An exposed strand edge presents backbone groups that need hydrogen-bond partners, and at this site on lipoate--protein ligase it lies among both nonpolar and charged side chains. A binder has to accommodate all of that chemistry in one surface.

Target sequence: MSRRIGLYKSRGGLIRCEVTLDRDRIRDIILSGDFFLYPEDALIHVTDALYGLSIRSREALVRAIENVYAEYGIISPGCEPADFVSAIRDAIKEENEGVTGEWMSGV

Starting minibinder, 80 residues: GKELETIRVKVSLTIETPKGNELKLSMSLIYDKDGNLISAFGSVYNVKKDKNKYIAAYASSEEKVKEIAERLMEMVKAIQ

Predicted structure:
């Protein structure tokens, strides 16, 4: 399975997503960016919650991240759960050939 | 979900760049009790600019650990 890359510019920073799917479920995911997020290591709980979820429901993806935010008290000015999902959806939309990494210098 | 029994290895260090930026680097590796890597996190915080760069992965292999470390080094190199 090939890795898919998506980007989304939130008000609080660039969000980059790299995802590998098994059918329509998230098998591997990397989230990165230059946004602020506190507690800083809580991002690992976001990626943990996304593992195994179906990409078919945008609402389910957003809700999973919202639940993590609520559980861990995450604060990320200008960067909301829906913004991470926007980066994921950018990564998975049709595998368009122009999305690859020419702009990829480290986020 | 409540946390399963895991082992967390955390590495933190502070460096100062030639142009006077203070960078706080952090990496966390999460292992299950059998020693299998399950997750990795990294961050670079620029104290002077109050800016962060993060990377986190649900990882299934040591190749992911190397990739995260490489991404952290790229982030550091981009900061002067």
């Amino acid at each position: 399975m090939s890795r898919r890359i998506g980007l989304y510019k939130s008000r609080g920073g660039l969000i980059r997503c790299e995802v590998t799917l098994d059918r329509d479920r998230i098998r591997d995911i990397i989230l990165s960016g230059d946004f602020f997020l506190y507690p800083e290591d809580a991002l690992i709980h976001v990626t943990d919650a996304l593992y195994g979820l179906s990409i078919r429901s945008r609402e389910a993806l957003v809700r999973a991240i919202e639940n993590v935010y609520a559980e861990y008290g995450i604060i990320s000015p200008g960067c909301e759960p829906a913004d991470f999902v926007s980066a994921i959806r950018d990564a998975i939309k049709e595998e368009n050939e122009g999305v690859t990494g020419e702009w990829m210098s480290g986020v | 979900g409540k946390e399963l029994e895991t082992i967390r290895v955390k590495v933190s260090l502070t460096i100062e760049t030639p142009k006077g930026n203070e960078l706080k680097l952090s990496m966390s590796l999460i292992y299950d009790k059998d020693g299998n890597l399950i997750s990795a996190f990294g961050s670079v915080y620029n104290v002077k600019k109050d800016k962060n760069k993060y990377i986190a992965a649900y990882a299934s292999s040591e190749e992911k650990v190397k990739e995260i470390a490489e991404r952290l080094m790229e982030m550091v190199k981009a900061i002067q």

All structures here were computed, and each outcome reflects a prediction about the interface rather than a measured affinity.

In the starting model, binder strand 4 ran along the target's strand edge, with the backbones of binder Y54, A56 and Y58 paired to target G33, L31 and I29. Binder strand 3 lay against the region around target I44, while helix 1 faced a charged patch. Each candidate was made from, and compared with, the best design so far, called the parent sequence.

The first candidate changed R to K at position 71 of binder helix 1, where arginine formed a salt bridge with target E18 near the like charges of target R3 and R16. The mutation was predicted to leave binding about as tight, and the parent sequence stayed. Lysine kept the bridge, which probably explained the tolerance. It sat clear of target R3, but binder K64 lost its salt bridge to target D28.

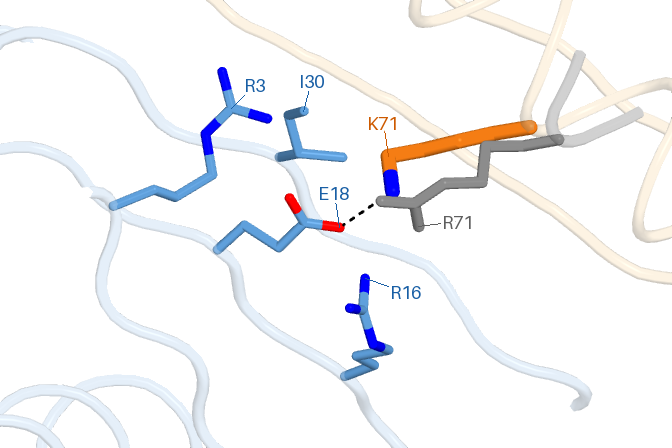
R to K at position 71 beside target R3, R16, E18 and I30, with the old side chain gray, the new one orange and target residues blue. In every panel, a dashed line is a polar contact in that particular model; the text counts only contacts that most of the models share.

Next, Y to L at position 58 came with R to I at position 71. The tyrosine paired with target I29 and rested against target D48 and Y51, and the arginine bridged to target E18. In predicted binding, this candidate was inferior to the parent sequence. No reliable bound arrangement emerged; losing either the aromatic ring or the charge could have been responsible.

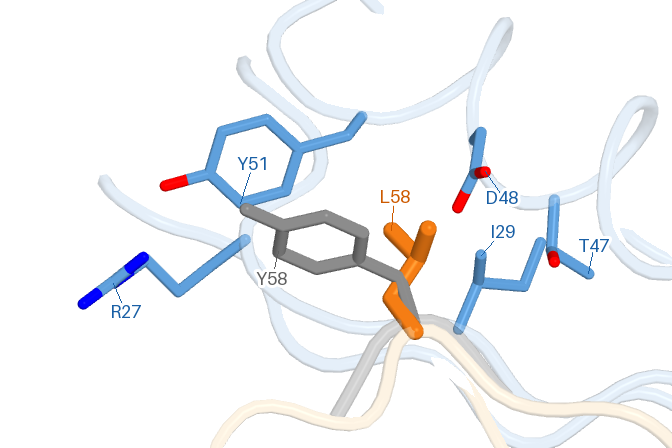
Y to L at position 58, with target I29, D48 and Y51.

F to Y at position 41 was combined with A to R at position 56. The phenylalanine, on strand 3, touched target E40, D41, L43 and I44, and the alanine lay against target L43 and I44. The computed call was worse. The binder could not be placed with confidence. Crowding by arginine seemed plausible, though the two effects were not separated.

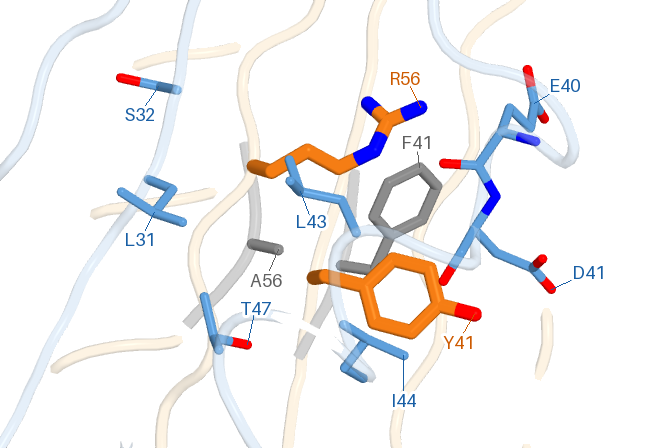
F to Y at position 41 and A to R at position 56, laid onto the parent sequence's pose near target L31, E40, D41, L43 and I44.

N to S at position 52 shortened a strand 4 residue that only grazed target G33, D34 and E40. Modelled binding was stronger in this variant, which became the parent sequence. Serine still just brushed target G33 and D34, while binder I68 gained packing against target I30. The local contacts did not explain the improvement.

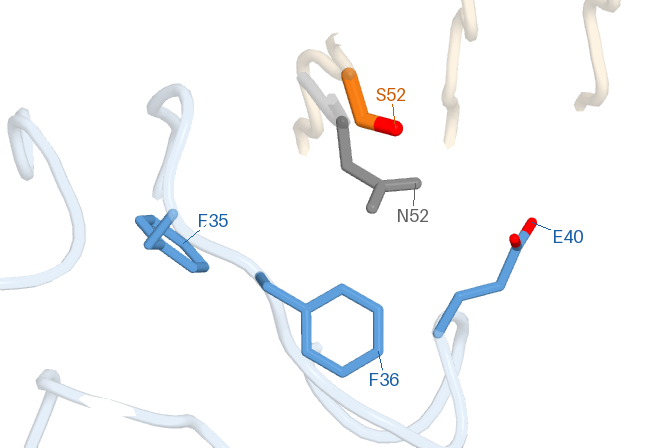
N to S at position 52, with target F35, F36 and E40.

K to Q at position 53 removed a positive charge lying against target D34. With glutamine in place, predicted binding fell. The new side chain still touched that aspartate, but binder I68 lost contact with target I30. A neutral amide probably suited the acidic neighbor less well.

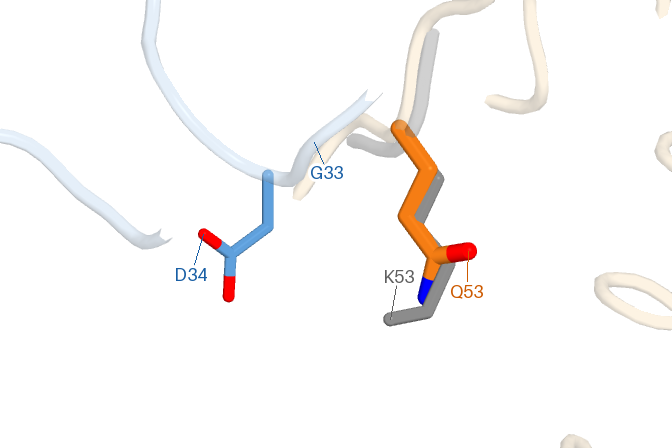
K to Q at position 53, with target G33 and D34.

Another candidate joined R to N at position 8, on strand 1, with S to R at position 43, on strand 3. The old arginine bridged to target D41, and the serine hydrogen-bonded to target E40. The pair was classed as affinity-enhancing in the prediction and carried forward. Binder N8 had no lasting target contact, but R43 packed and formed a salt bridge with target E40, which also gained a hydrogen bond from binder S26. Relocating the charge may have helped, though neither mutation was tested alone.

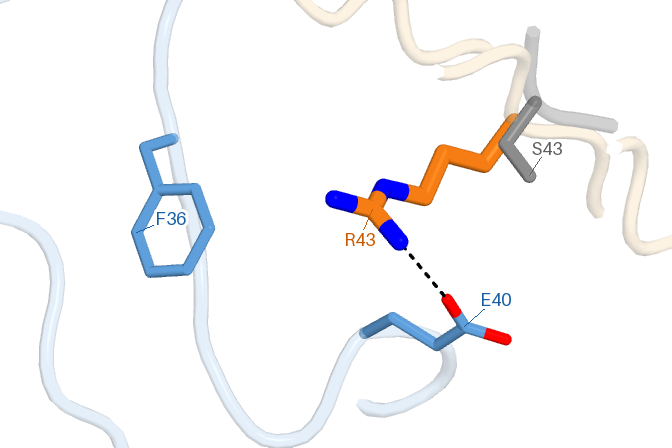
S to R at position 43, with target F36 and E40.

A to L at position 56 enlarged a residue that paired with target L31 and touched target L43. This was predicted to leave the binder holding far less tightly. The model gave no dependable pose, suggesting that leucine needed more room than the paired strands allowed.

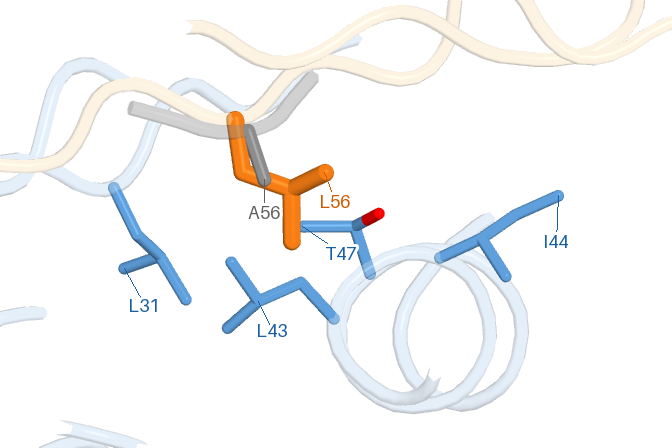
A to L at position 56, with target L31, L43, I44 and T47.

Y to L at position 54 replaced a strand 4 tyrosine that lay against target F35, F36, L37 and E40 and hydrogen-bonded to the backbone of that L37. For expected binding, the candidate was far inferior to the parent sequence. Leucine retained the pairing with target G33 and touched target F35 and E40, but the other loop contacts vanished, as did the bond from binder S26 to target E40. Its inability to make a side-chain hydrogen bond to the loop probably mattered.

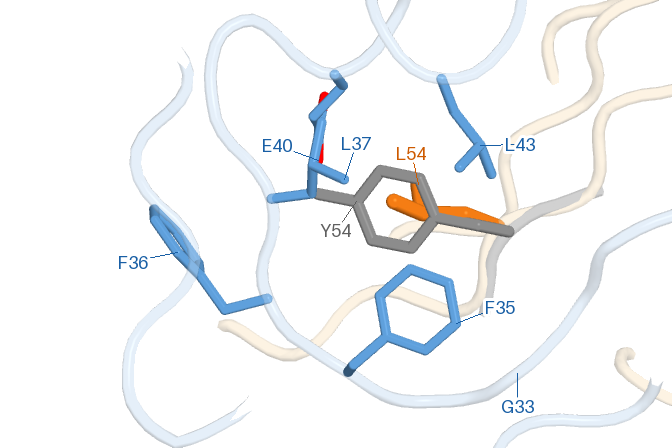
Y to L at position 54, with target G33, F35, F36, L37 and E40.

A to N at position 57 was tried with I to Y at position 68. Both original residues, on strand 4 and helix 1 respectively, leaned on target I30. The computed verdict was far worse. No trustworthy complex was obtained. Larger, more polar groups may have fitted poorly around the target isoleucine, but the cost could not be assigned to either one.

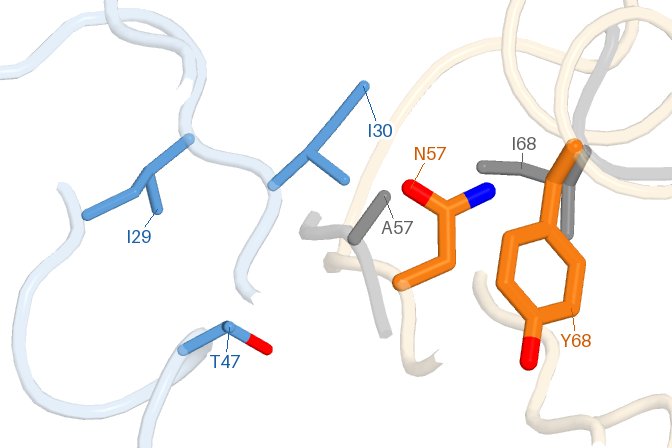
A to N at position 57 and I to Y at position 68, with target I29, I30 and T47.

Y to P at position 54 altered the residue that paired with target G33 and covered the adjoining loop. In this variant, modelled binding was much weaker, and the binder's placement was uncertain. Proline lacks a backbone NH and restricts strand geometry, so it likely disrupted the pairing as well as removing the tyrosine's contacts.

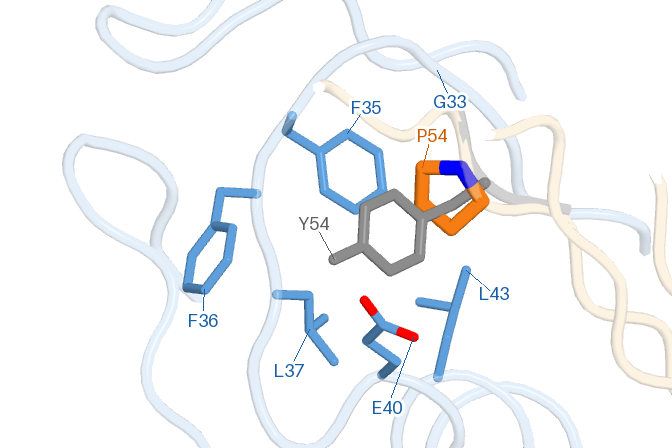
Y to P at position 54, with target G33, F35, F36 and L37.

R to Y at position 71 exchanged the salt-bridge partner of target E18 for an aromatic residue. With tyrosine there, predicted binding dropped sharply. The ring only skimmed target R16 and I30, and the bridge was gone. Since lysine had been tolerated, positive charge appeared to be worth its proximity to the target's arginines.

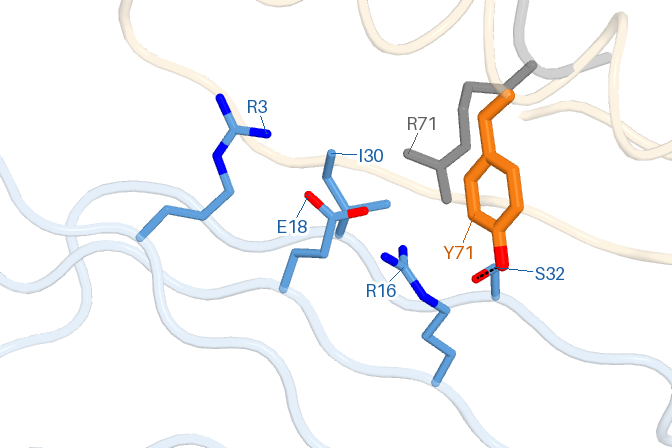
R to Y at position 71, with target R3, R16, E18 and I30.

A to F at position 56 put a ring where a methyl group had met target L43. The prediction classed it as strongly affinity-reducing. As with leucine, no convincing pose resulted, consistent with limited space between the binder strand and the target helix.

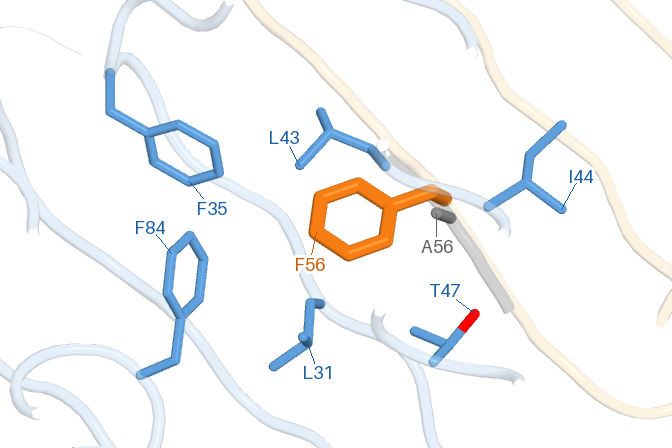
A to F at position 56, with target L31, F35, L43, I44 and T47.

Y to Q at position 54 substituted a flexible amide for the ring that contacted target F35, F36, L37 and E40. The binder was predicted to hold more tightly, and this became the parent sequence. Glutamine preserved the pairing with target G33, hydrogen-bonded to the backbone of target F35, and packed against target F35 and L43. Tyrosine and glutamine could both bond to the loop through their side chains, unlike leucine and proline, so that ability seemed more important than aromatic bulk.

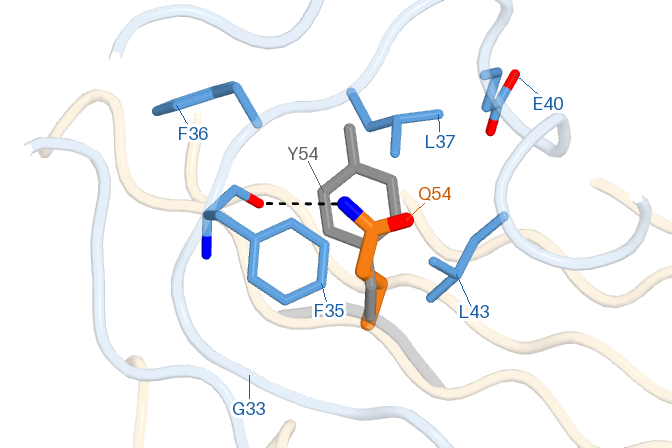
Y to Q at position 54, with target G33, F35, L37 and L43.

S to H at position 26, on strand 2, accompanied K to H at position 53. The serine hydrogen-bonded to target E40, and the lysine by now formed a salt bridge with target D34. In modelled binding, the candidate ranked below the parent sequence. Each histidine touched the same partner without the polar bond, and either loss could have accounted for the decline.

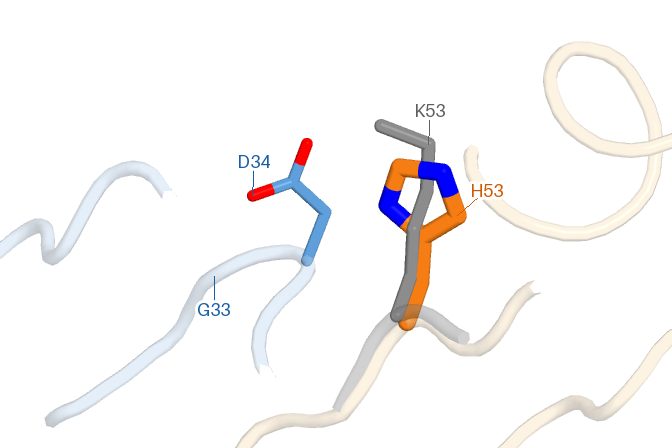
K to H at position 53, with target G33 and D34.

R to S at position 43 was paired with E to Q at position 67. At this stage the arginine made only glancing contact with target F36 and E40, while the glutamate, on helix 1, bridged to target R3 near target E18. The predicted call was far worse. Serine scarcely reached target E40, and glutamine made a hydrogen bond to target R3 in place of the bridge. Binder A56 gained contact with target I44, but binder Q54 lost its bond to target F35 and its packing against target L43. Weaker charge pairing may have contributed, though the mutations were not isolated.

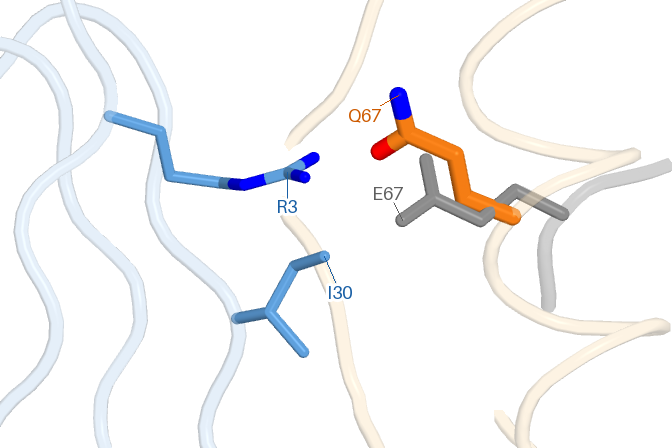
E to Q at position 67, with target R3 and I30.

M to F at position 27 changed a strand 2 residue with no persistent target contact. Computed binding was stronger in this variant, and it became the parent sequence. Phenylalanine made no steady contact either, but binder K10 gained a salt bridge to target E40 and binder K64 settled against target I30. The effect was presumably indirect, perhaps through the binder's internal packing.

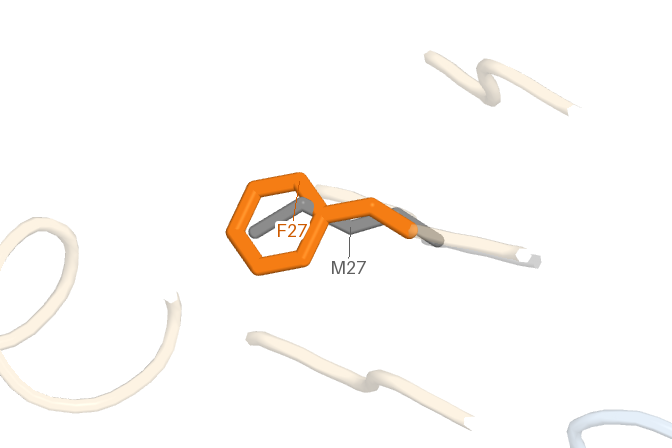
M to F at position 27, with no target residue close enough to be drawn.

I to F at position 68 enlarged a helix 1 side chain resting on target I30. With this mutation, predicted binding fell steeply. The ring hardly reached that isoleucine, and binder K10 lost its bridge to target E40. New contacts from binder F41 to target E40 and binder S60 to target D28 evidently did not compensate. Shape seemed to matter here beyond hydrophobicity.

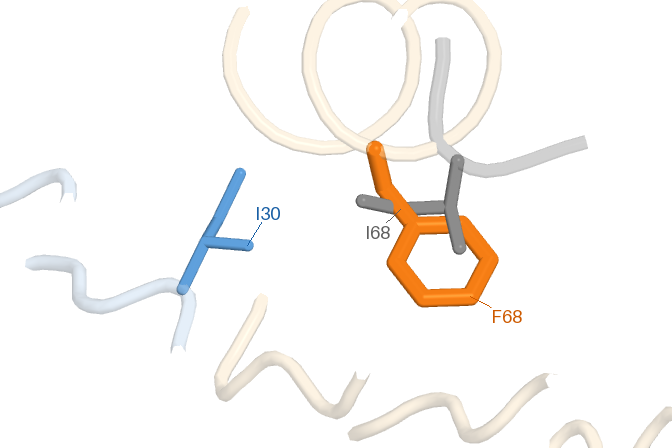
I to F at position 68, with target I30.

A to S at position 56 came with A to R at position 57. The former alanine touched target L43 and I44, the latter target I30. The pair was predicted to be roughly affinity-neutral and was not kept. Serine hydrogen-bonded to target T47 and the backbone of target I44, while arginine still touched target I30 and bridged to target D28, close to the like charge of target R3. However, binder Y58 lost its backbone pairing and binder K64 left target I30, so gains and losses may have cancelled.

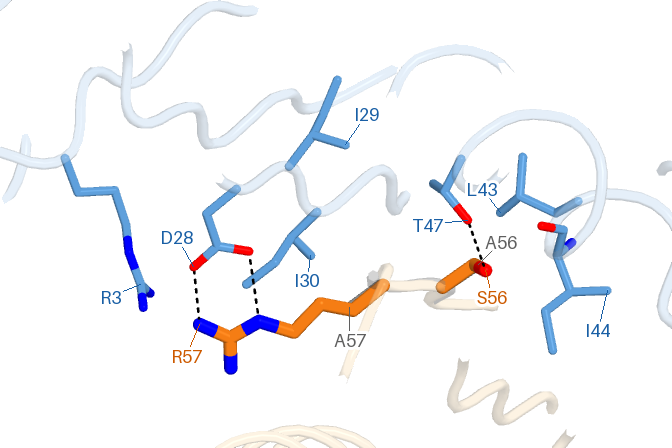
A to S at position 56 and A to R at position 57, with target R3, D28, I30, L43, I44 and T47.

A to L at position 56 was then tried in the updated parent sequence, where alanine contacted target L43 and I44. The binder was predicted to hold far less tightly. This time leucine kept the backbone pairing and packed against target L31, L43 and T47, but binder S39, F41 and Q54 lost contacts with target D48, D41 and L43, respectively. Accommodating the bulk apparently disturbed the surrounding interface.

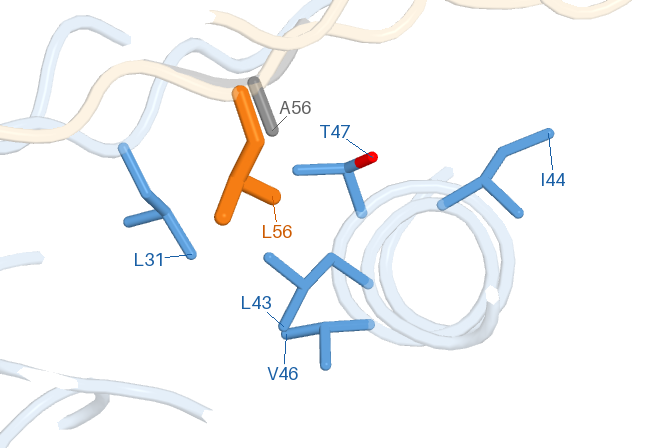
A to L at position 56, with target L31, L43, I44, V46 and T47.

The best design carried R to N at position 8, M to F at position 27, S to R at position 43, N to S at position 52 and Y to Q at position 54. Its predicted binding was far better than that of the start, and its interface was modelled with confidence.

Final sequence: GKELETINVKVSLTIETPKGNELKLSFSLIYDKDGNLISAFGRVYNVKKDKSKQIAAYASSEEKVKEIAERLMEMVKAIQ

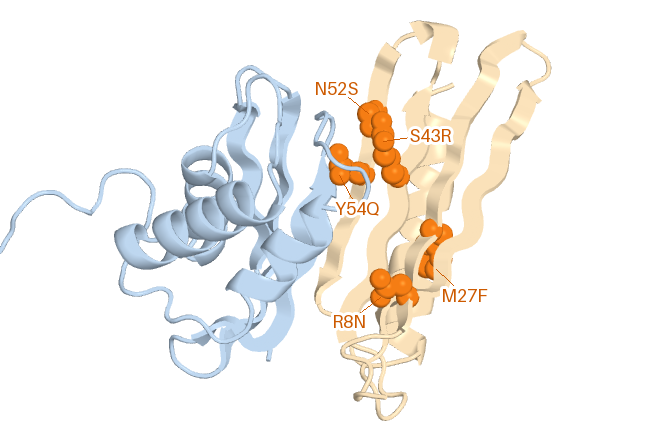
The whole final complex, with the target pale blue, the binder pale orange and side chains that differ from the start as orange spheres.

Overall, the predictions favored a binder strand paired to target G33, L31 and I29 through positions 54, 56 and 58. Position 54 did best with glutamine, which could hydrogen-bond to the loop backbone. Position 56 called for a small side chain, and tyrosine remained at 58 against target Y51. Binder I55, A57 and I68 gave target I30 a nonpolar setting, while phenylalanine at 27 seemed to help indirectly.

Around that center, the predictions favored complementary charges: lysine at 53 for target D34, and arginine or lysine at 71 for target E18. The best model also paired binder E67 with target R3, and binder K10 with target E40 and D41. The changes to avoid were bulk at 56, leucine or proline at 54, an aromatic ring at 68, and neutral replacements for the charges at 53 and 71.